The binder covers a patch of bacterial GDP-mannose 4,6-dehydratase that takes in the start of the chain, a helix ending in a short loop, an acidic stretch and the neighboring strands. Exposed backbone and charged side chains lie among small nonpolar surfaces.

Target sequence: MTKRALITGITGQDGAYLSQFLLTKGYEVFGAVRRTSSINTGRLSELGVLDEINMVSMELAEITNIQRVVEEVEPDEIYNPR

Starting antibody Fv: VH: QVQLQHSGGGLEQPGGSLRISCAASGFTLSIHQMSWVRQAPGKGLQWVSTIAADPDFIHYADSVRGRFTVSRDTSKNMVYLQMNSLRVEDTALYYCVKLSPRGDFWGQGTLVTVSS VL: DIQMTQSPATLSVSPGETVTLSCRASQSVRRGVAWYRHKAGQAPMILVSGYSPDESGAPARFSGSGYGTEFTLTITSLQSEDFAVYYCLQSDYYVRTFGQGTKVEVK

Backbone model:
Amino acid sequence: MTKRALITGITGQDGAYLSQFLLTKGYEVFGAVRRTSSINTGRLSELGVLDEINMVSMELAEITNIQRVVEEVEPDEIYNPR
Amino acid sequence: QVQLQHSGGGLEQPGGSLRISCAASGFTLSIHQMSWVRQAPGKGLQWVSTIAADPDFIHYADSVRGRFTVSRDTSKNMVYLQMNSLRVEDTALYYCVKLSPRGDFWGQGTLVTVSS
Amino acid sequence: DIQMTQSPATLSVSPGETVTLSCRASQSVRRGVAWYRHKAGQAPMILVSGYSPDESGAPARFSGSGYGTEFTLTITSLQSEDFAVYYCLQSDYYVRTFGQGTKVEVK
Repeated sequence: MTKRALITGITGQDGAYLSQFLLTKGYEVFGAVRRTSSINTGRLSELGVLDEINMVSMELAEITNIQRVVEEVEPDEIYNPR
Repeated sequence: QVQLQHSGGGLEQPGGSLRISCAASGFTLSIHQMSWVRQAPGKGLQWVSTIAADPDFIHYADSVRGRFTVSRDTSKNMVYLQMNSLRVEDTALYYCVKLSPRGDFWGQGTLVTVSS
Repeated sequence: DIQMTQSPATLSVSPGETVTLSCRASQSVRRGVAWYRHKAGQAPMILVSGYSPDESGAPARFSGSGYGTEFTLTITSLQSEDFAVYYCLQSDYYVRTFGQGTKVEVK
């Protein structure tokens, strides 16, 4: 089966580099972003990975929404880079 | 902008070999997956092969495994499909494809015909 | 390889109608199914994806649903460009598989 990674903070520096690395390993990469926030994808675009990433909405203030995102993505690995 | 240019199609006999290629521009192959998809005359789409940047991530459809080899040259931004032991059922229009969640990019295709 | 079986093989319908296309996987692919529209002489166009259902560029009249082995594409208010062949594709396995296609044609 295809491995799935869910990355919180995927638009940050560490998150963007992690997404690039996992893509080279054949992962499906999902980026958790807040539903209402303005999303700065500049780092992802600079690395050439933006089109390869599945963006998913997550409300971090609601535990049930976090659980739903995990259930919907069904990740094999979850990453919370700094 | 992403562009995919095909070359190398043509006519071969059963049991023969042919190499087709795809030149990518507007992105680098160093991190992206590329696929070959084919369509036989009057038939539907068939996924053939995928290659990722890591050379251990190469996959083939059962119908071509052992006969086809996909490869890439990242310095030239090229993807290749080496087709050996060709069969009549390999006759198809072959597409080089960048499949992605944000949108696909498909080449124009190159025709491979296998007949005696 | 996972088989993807589409039904019906052909639909004859009028513009403005709503249709539902079906796709069945031979084993669970979770939500890893995408739908494509393929018009003759053009590249296939992705319409919806199970893990990224809000694809940019795809009209809102296309919606997909399903989990595991059963998947559907619903097209509301068919437009002239929607008379084409539709494919489901599973990508939950490294070996990807298209369905055989459903032709939607004008009645």

Numbering is sequential along each chain. Binder residues carry the label VH or VL, and unlabeled residues belong to the target. All structures and binding changes are computed rather than measured, reflecting how a predictive model judges each variant's interface.

Initially, VH covers the helix around T24 and the acidic pair D51 and E52, while VL covers M1, T2, R4 and the region around E74. Each candidate is built on and compared with the parent sequence, meaning the best design so far.

## Candidate 1

Benchmarked against the parent sequence, VH F57->L/VH P101->V/VL Y94->W ranks lower for predicted binding. In the parent, VH F57 lies against K25 and G26, VH P101 against E52, I53 and N54, and VL Y94 against M1 and T2. The variant cannot be placed reliably, so its contacts are unknown. All three swaps stay hydrophobic, which suggests that shape matters at one or more of these sites.

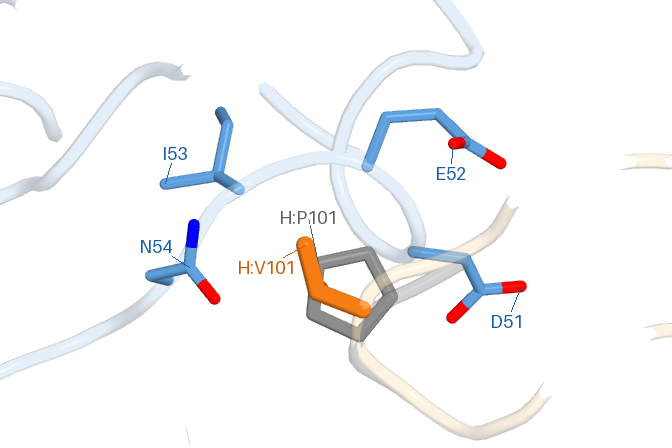
VH P101->V beside target D51, E52, I53 and N54, with the old side chain gray, the new one orange and target residues blue. In every panel, a dashed line is a polar contact in that particular model; a bond that most other predictions lack is treated as absent in the text.

## Candidate 2

VH I31->H/VH D54->L, in CDR-H1 and CDR-H2, is predicted to weaken binding. The swaps put a polar ring where VH I31 touches Q20, T24, G48 and V49, and remove the charge that pairs VH D54 with K25. Either could be costly, but no dependable pose emerges to separate them.

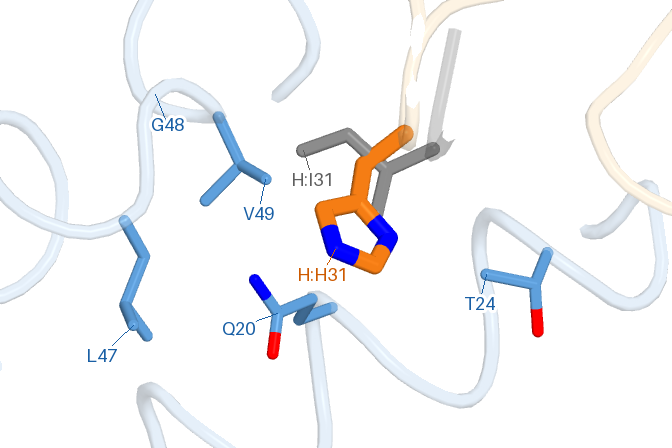
VH I31->H with target Q20, T24, G48 and V49.

## Candidate 3

Think of VH Q33->L/VH P101->M/VL D92->F as a downgrade to predicted binding. VH Q33 only grazes L23 and G26, whereas VL D92 forms a salt bridge with R4 that phenylalanine cannot make. Methionine also replaces the compact ring of VH P101 with a long, flexible chain. The new pose is too uncertain to assign the loss.

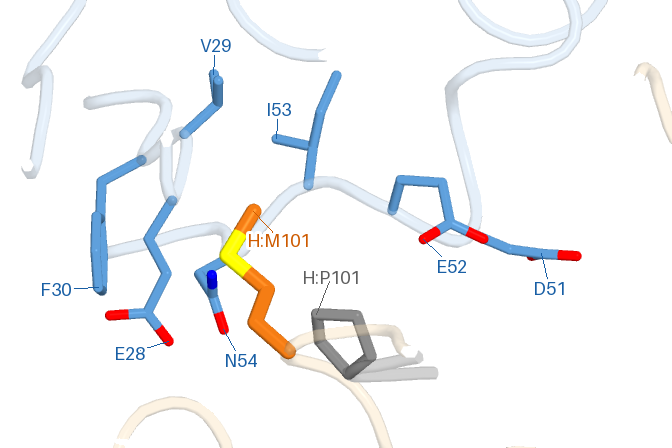
VH P101->M, with the variant laid onto the earlier design's pose, near target F30, E52, I53 and N54.

## Candidate 4

Compared with the parent sequence, the binder carrying VH S30->I/VH A53->G shows a gain in predicted affinity. Neither swap adds a contact directly: VH I30 has no steady partner, and VH G53 touches T24 less than alanine does. Nearby, VH I31 trades G48 for L23 and E52, while VL Y51 leaves F30. Removing a methyl group may let the loops settle differently against the helix. Both swaps are carried forward.

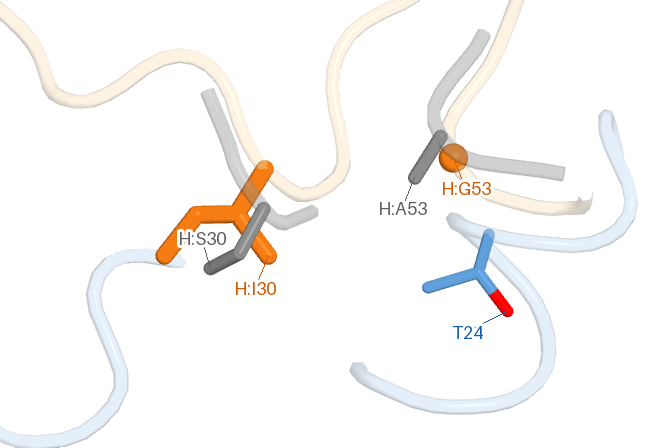
VH A53->G and VH S30->I with target T24.

## Candidate 5

Here VH F57->E/VH S100->N sharply lowers predicted binding, and the model finds no convincing arrangement. Glutamate might seem a natural partner for K25, but it gives up the flat ring that covers K25 and G26. Asparagine, meanwhile, may be too long to reproduce the hydrogen bond from VH S100 to the D51 backbone.

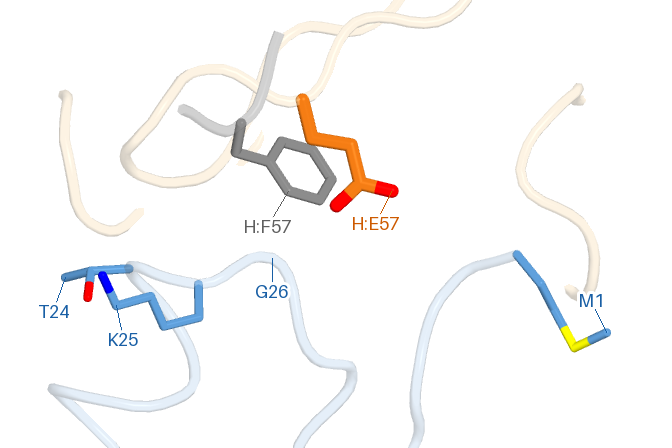
VH F57->E with target T24, K25 and G26.

## Candidate 6

Set against the parent sequence, VH D54->V/VL Y51->W ranks far lower for predicted binding. The parent's VL Y51 hydrogen-bonds to R4 and E74 and rests on V73; tryptophan is bulkier and lacks its hydroxyl. Valine cannot keep the salt bridge from VH D54 to K25. As in candidate 2, losing this aspartate coincides with an unresolved pose, though again a second swap could be responsible.

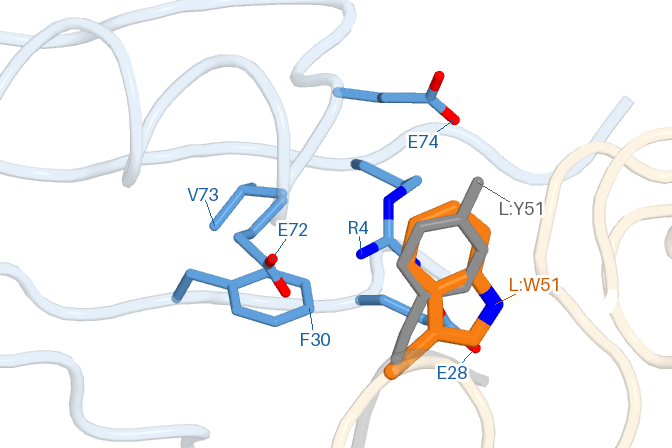
VL Y51->W with target R4, F30, V73 and E74.

## Candidate 7

VH T28->S/VH G53->A/VL Y51->G, spread over three loops, is expected to weaken binding. VL G51 loses the tyrosine's contacts, and VH position 28 has no steady partner in either form. The restored VH A53 presses on T24 again, VH I31 returns from L23 and E52 to G48, and VH Q33 loses a hydrogen bond to the G26 backbone. This reversal of candidate 4 hints that glycine suits the site, although the missing tyrosine may contribute.

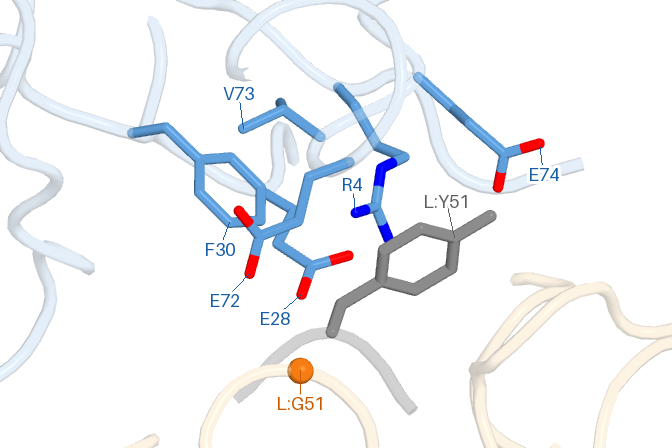
VL Y51->G with target R4, F30, V73 and E74.

## Candidate 8

VH I31->V/VH D56->S/VL D54->R amounts to an upgrade in predicted binding. The smaller VH V31 keeps L23, T24 and V49 and exchanges E52 for Q20. The other two positions have no lasting target contact before or after, but their swaps make the binder more positive, which may suit an acidic surface. Fit, charge or both could explain the gain. All three swaps enter the parent sequence.

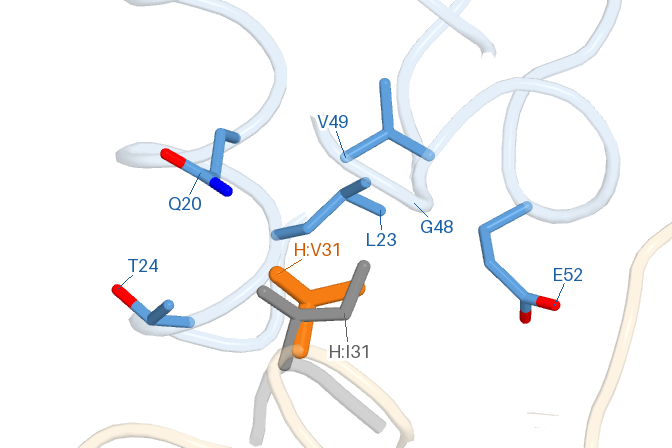
VH I31->V with target Q20, L23, T24, V49 and E52.

## Candidate 9

Relative to the parent sequence, VH F57->Q/VL S91->H/VL D92->L shows a large loss of predicted affinity. VH Q57 only skims K25 and G26, and VH V31 loses L23. In CDR-L3, VL H91 gives up a backbone hydrogen bond to T2, while VL L92 trades the R4 salt bridge for packing on M1 and further bonding to T2. With both sites altered, either could carry the penalty.

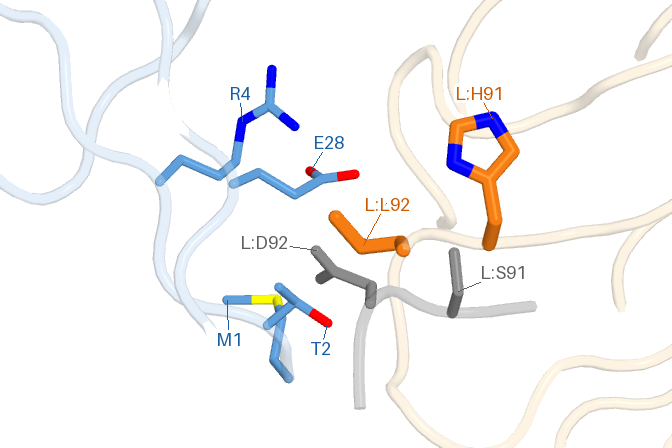
VL D92->L and VL S91->H with target M1, T2, R4 and E28.

## Candidate 10

Here VH S100->E/VL S52->I/VL Y93->F lowers predicted binding. VH E100 replaces a hydrogen bond to the D51 backbone with a negative charge beside D51 and E52, making repulsion a likely cause. VH P101 also loses I53. VL I52 touches N54 without the serine's hydrogen bond, while VL F93 keeps the contact with M1.

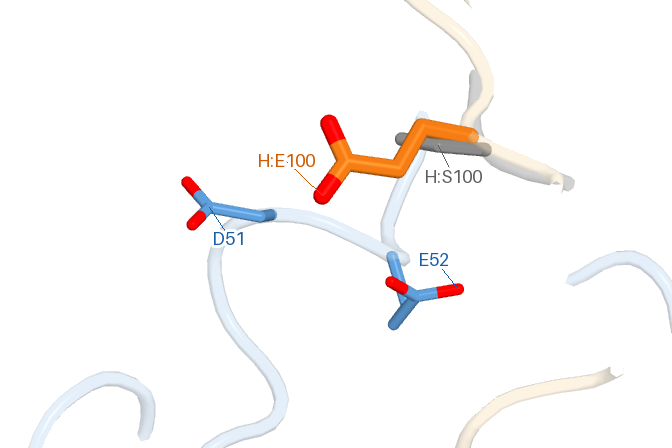
VH S100->E with target D51 and E52.

## Candidate 11

Benchmarked against the parent sequence, VH F57->Q/VH R102->Q ranks far lower for predicted binding. VH Q102 still lies against D51, though without a positive charge, and VH Q57 keeps K25 but loses G26. New bonds to D51 from VH H32 and VH K98 evidently do not compensate. VH F57->Q is shared with candidate 9, pointing to the lost ring as a probable cause in both.

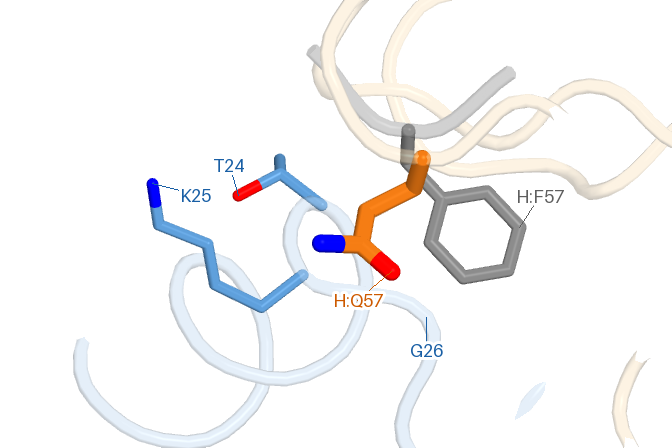
VH F57->Q with target T24, K25 and G26.

## Candidate 12

VH H32->S/VL S91->H/VL D92->L, in CDR-H1 and CDR-L3, is predicted to strengthen binding. VL L92 again exchanges the R4 salt bridge for packing on M1 and further bonding to T2, and this time VL H91 keeps its backbone bond to T2. VH S32 gives up a hydrogen bond to E52, but new ones link VH G53 to the T24 backbone and VL Y94 to the M1 backbone.

The same VL pair appears in candidate 9, so that loss more plausibly comes from VH F57->Q. Closer backbone pairing may explain the present gain, though no swap is isolated. All three are carried forward.

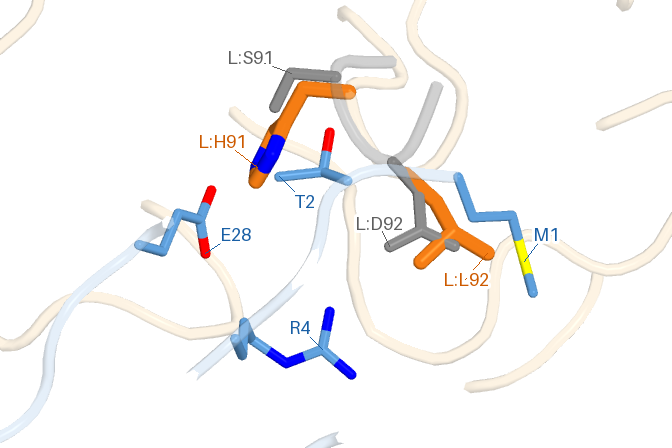
VL D92->L and VL S91->H beside target M1, T2, R4 and E28.

## Candidate 13

Think of VH I30->H/VH P101->S/VL P53->D as a predicted downgrade to binding. VH S101 hydrogen-bonds to the D51 and I53 backbone but keeps only N54 of the proline's packing partners, and VL D53 loses N54. VH H30 settles on T24, while VH G53 loses its bond there. Removing two prolines may loosen the loops more than the new contacts repay.

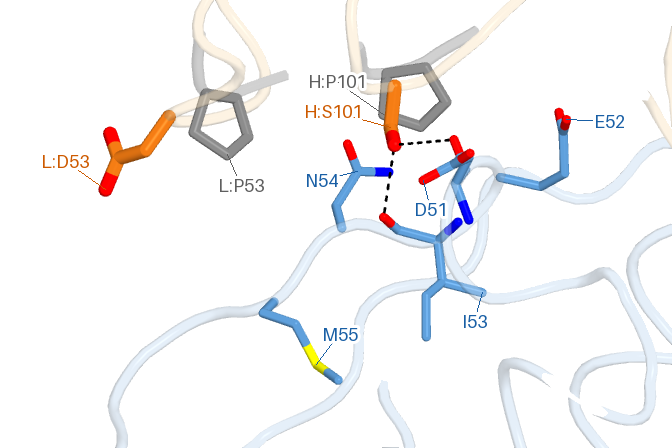
VH P101->S and VL P53->D with target D51, E52, I53 and N54.

## Candidate 14

Compared with the parent sequence, VL Y51->Q/VL Y94->F shows essentially no change in predicted affinity. VL Q51 leaves R4, V73 and E74 for N54, and VL F94 stays on M1 and T2 without the hydrogen bond. New salt bridges, from VL R30 to D76 and VL R31 to E74, may offset these losses. The parent is retained.

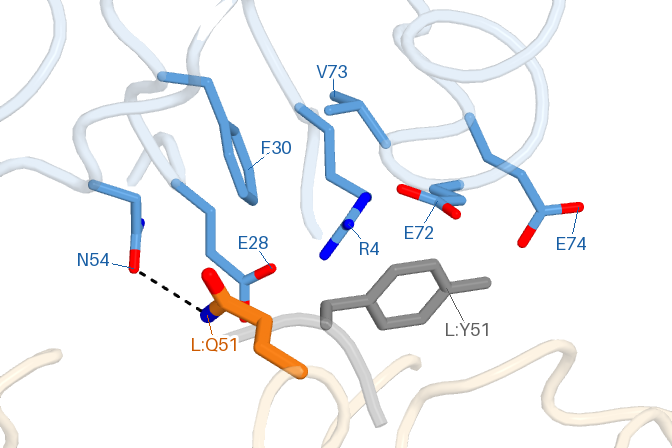
VL Y51->Q with target R4, N54, V73 and E74.

## Candidate 15

Here VH S100->T/VL P53->I lowers predicted binding. Threonine keeps a hydroxyl yet loses the bond to the D51 backbone, perhaps because its methyl group hinders the approach. VL I53 moves from N54 to F30 and V56. Hydrogen bonds gained from VH S32 to E52 and VL H91 to E28 do not rescue the pair.

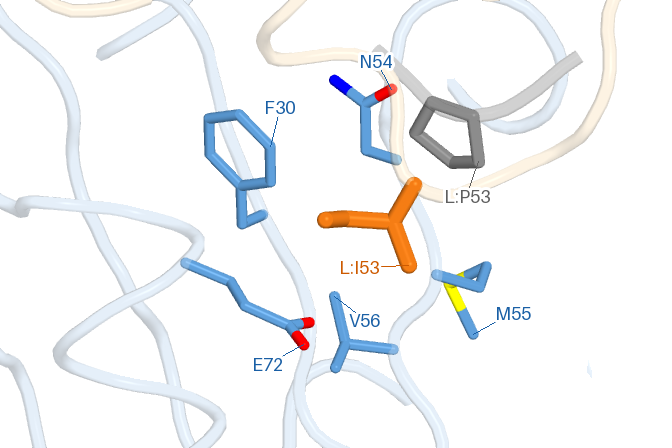
VL P53->I with target F30, N54 and V56.

## Candidate 16

Set against the parent sequence, VH R102->K/VL Y51->A ranks about equally for predicted binding. VH K102 remains against D51 but loses the salt bridge and a hydrogen bond to the L50 backbone. VL A51 has no steady contact, and VL R30 and VL R31 again pair with D76 and E74. The tyrosine thus looks dispensable in this parent, which stays unchanged.

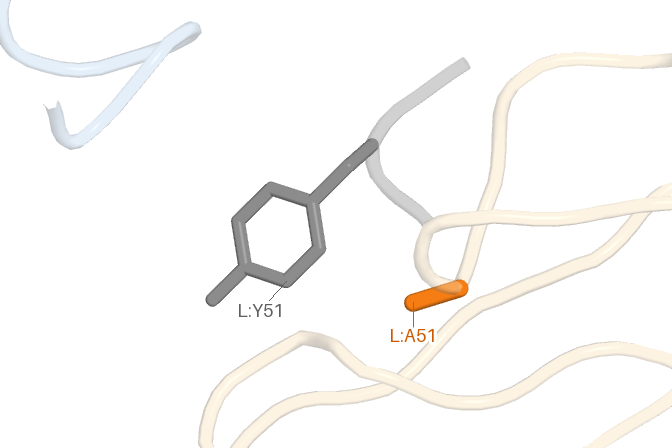
VL Y51->A, with the old binder laid onto the new pose and no target residue close enough to draw.

## Candidate 17

VH V31->T/VL R31->H, one swap in each chain's first CDR, is predicted to weaken binding greatly. VH T31 keeps L23 and V49 but brings a hydroxyl to these nonpolar partners. VL H31 trades a hydrogen bond to the E72 backbone for one to E74, and VL Y51 loses its packing on V73 and E74. Added polarity at one site and lost charge at the other are both plausible costs.

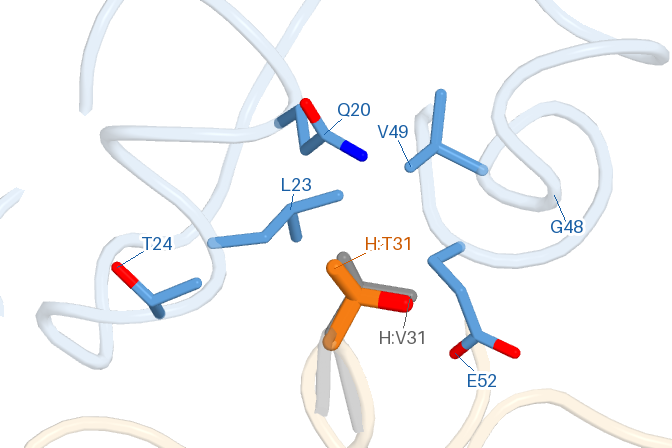
VH V31->T with target L23, T24 and V49.

## Candidate 18

VH K98->R/VL R30->N counts as a downgrade to predicted binding. VH R98 preserves the E52 salt bridge, and VL N30, which only brushes M1 and E74, removes a like charge near R4. VH S32 gains a bond to E52 as VH G53 loses its bond to T24. These contacts do not clearly explain the decline.

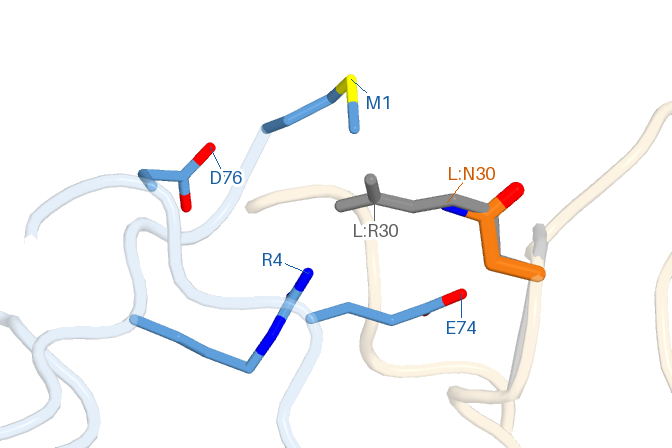
VL R30->N with target M1, R4, E74 and D76.

## What the target favors

The best design is candidate 12, which carries VH S30->I/VH I31->V/VH H32->S/VH A53->G/VH D56->S and VL D54->R/VL S91->H/VL D92->L. Its predicted binding is far better than that of the start, and its modelled interface is moderately confident.

Final sequence: VH: QVQLQHSGGGLEQPGGSLRISCAASGFTLIVSQMSWVRQAPGKGLQWVSTIAGDPSFIHYADSVRGRFTVSRDTSKNMVYLQMNSLRVEDTALYYCVKLSPRGDFWGQGTLVTVSS VL: DIQMTQSPATLSVSPGETVTLSCRASQSVRRGVAWYRHKAGQAPMILVSGYSPRESGAPARFSGSGYGTEFTLTITSLQSEDFAVYYCLQHLYYVRTFGQGTKVEVK

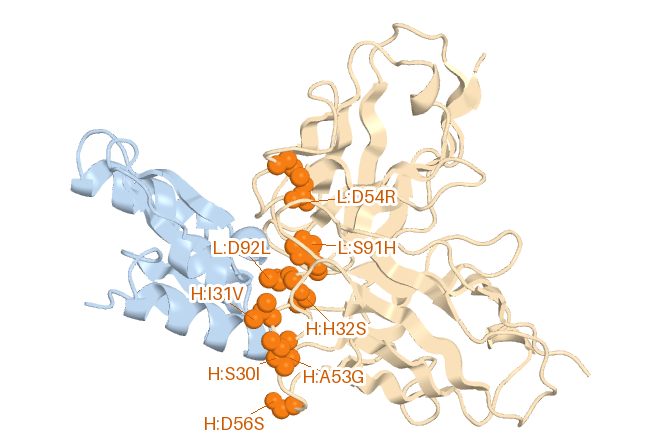
The final complex, with the target pale blue, the binder pale orange and side chains that differ from the start as orange spheres.

Because every candidate combines swaps, the preferences at single positions are inferences. Around the T24 helix, the predictions favor a small nonpolar VH V31 against L23 and V49, VH G53 close to the T24 backbone, an acidic VH D54 beside K25, and the aromatic VH F57 over K25 and G26.

Along the acidic stretch, they favor a small hydrogen-bond donor in VH S100, the compact VH P101 against E52 to N54, and positive side chains at VH positions 98 and 102. At the start of the target chain, they favor CDR-L3 backbone bonds to T2 and hydrophobic cover for M1, with VL L92 able to forgo the R4 salt bridge. Near E72 to D76, they favor keeping VL R30 and VL R31, while VL Y51 can give way to glutamine or alanine without a predicted gain.

The predictions argue against removing the ring of VH F57 or the charge of VH D54, placing polar groups at VH position 31, enlarging or acidifying VH S100, and replacing VH P101 or VL P53.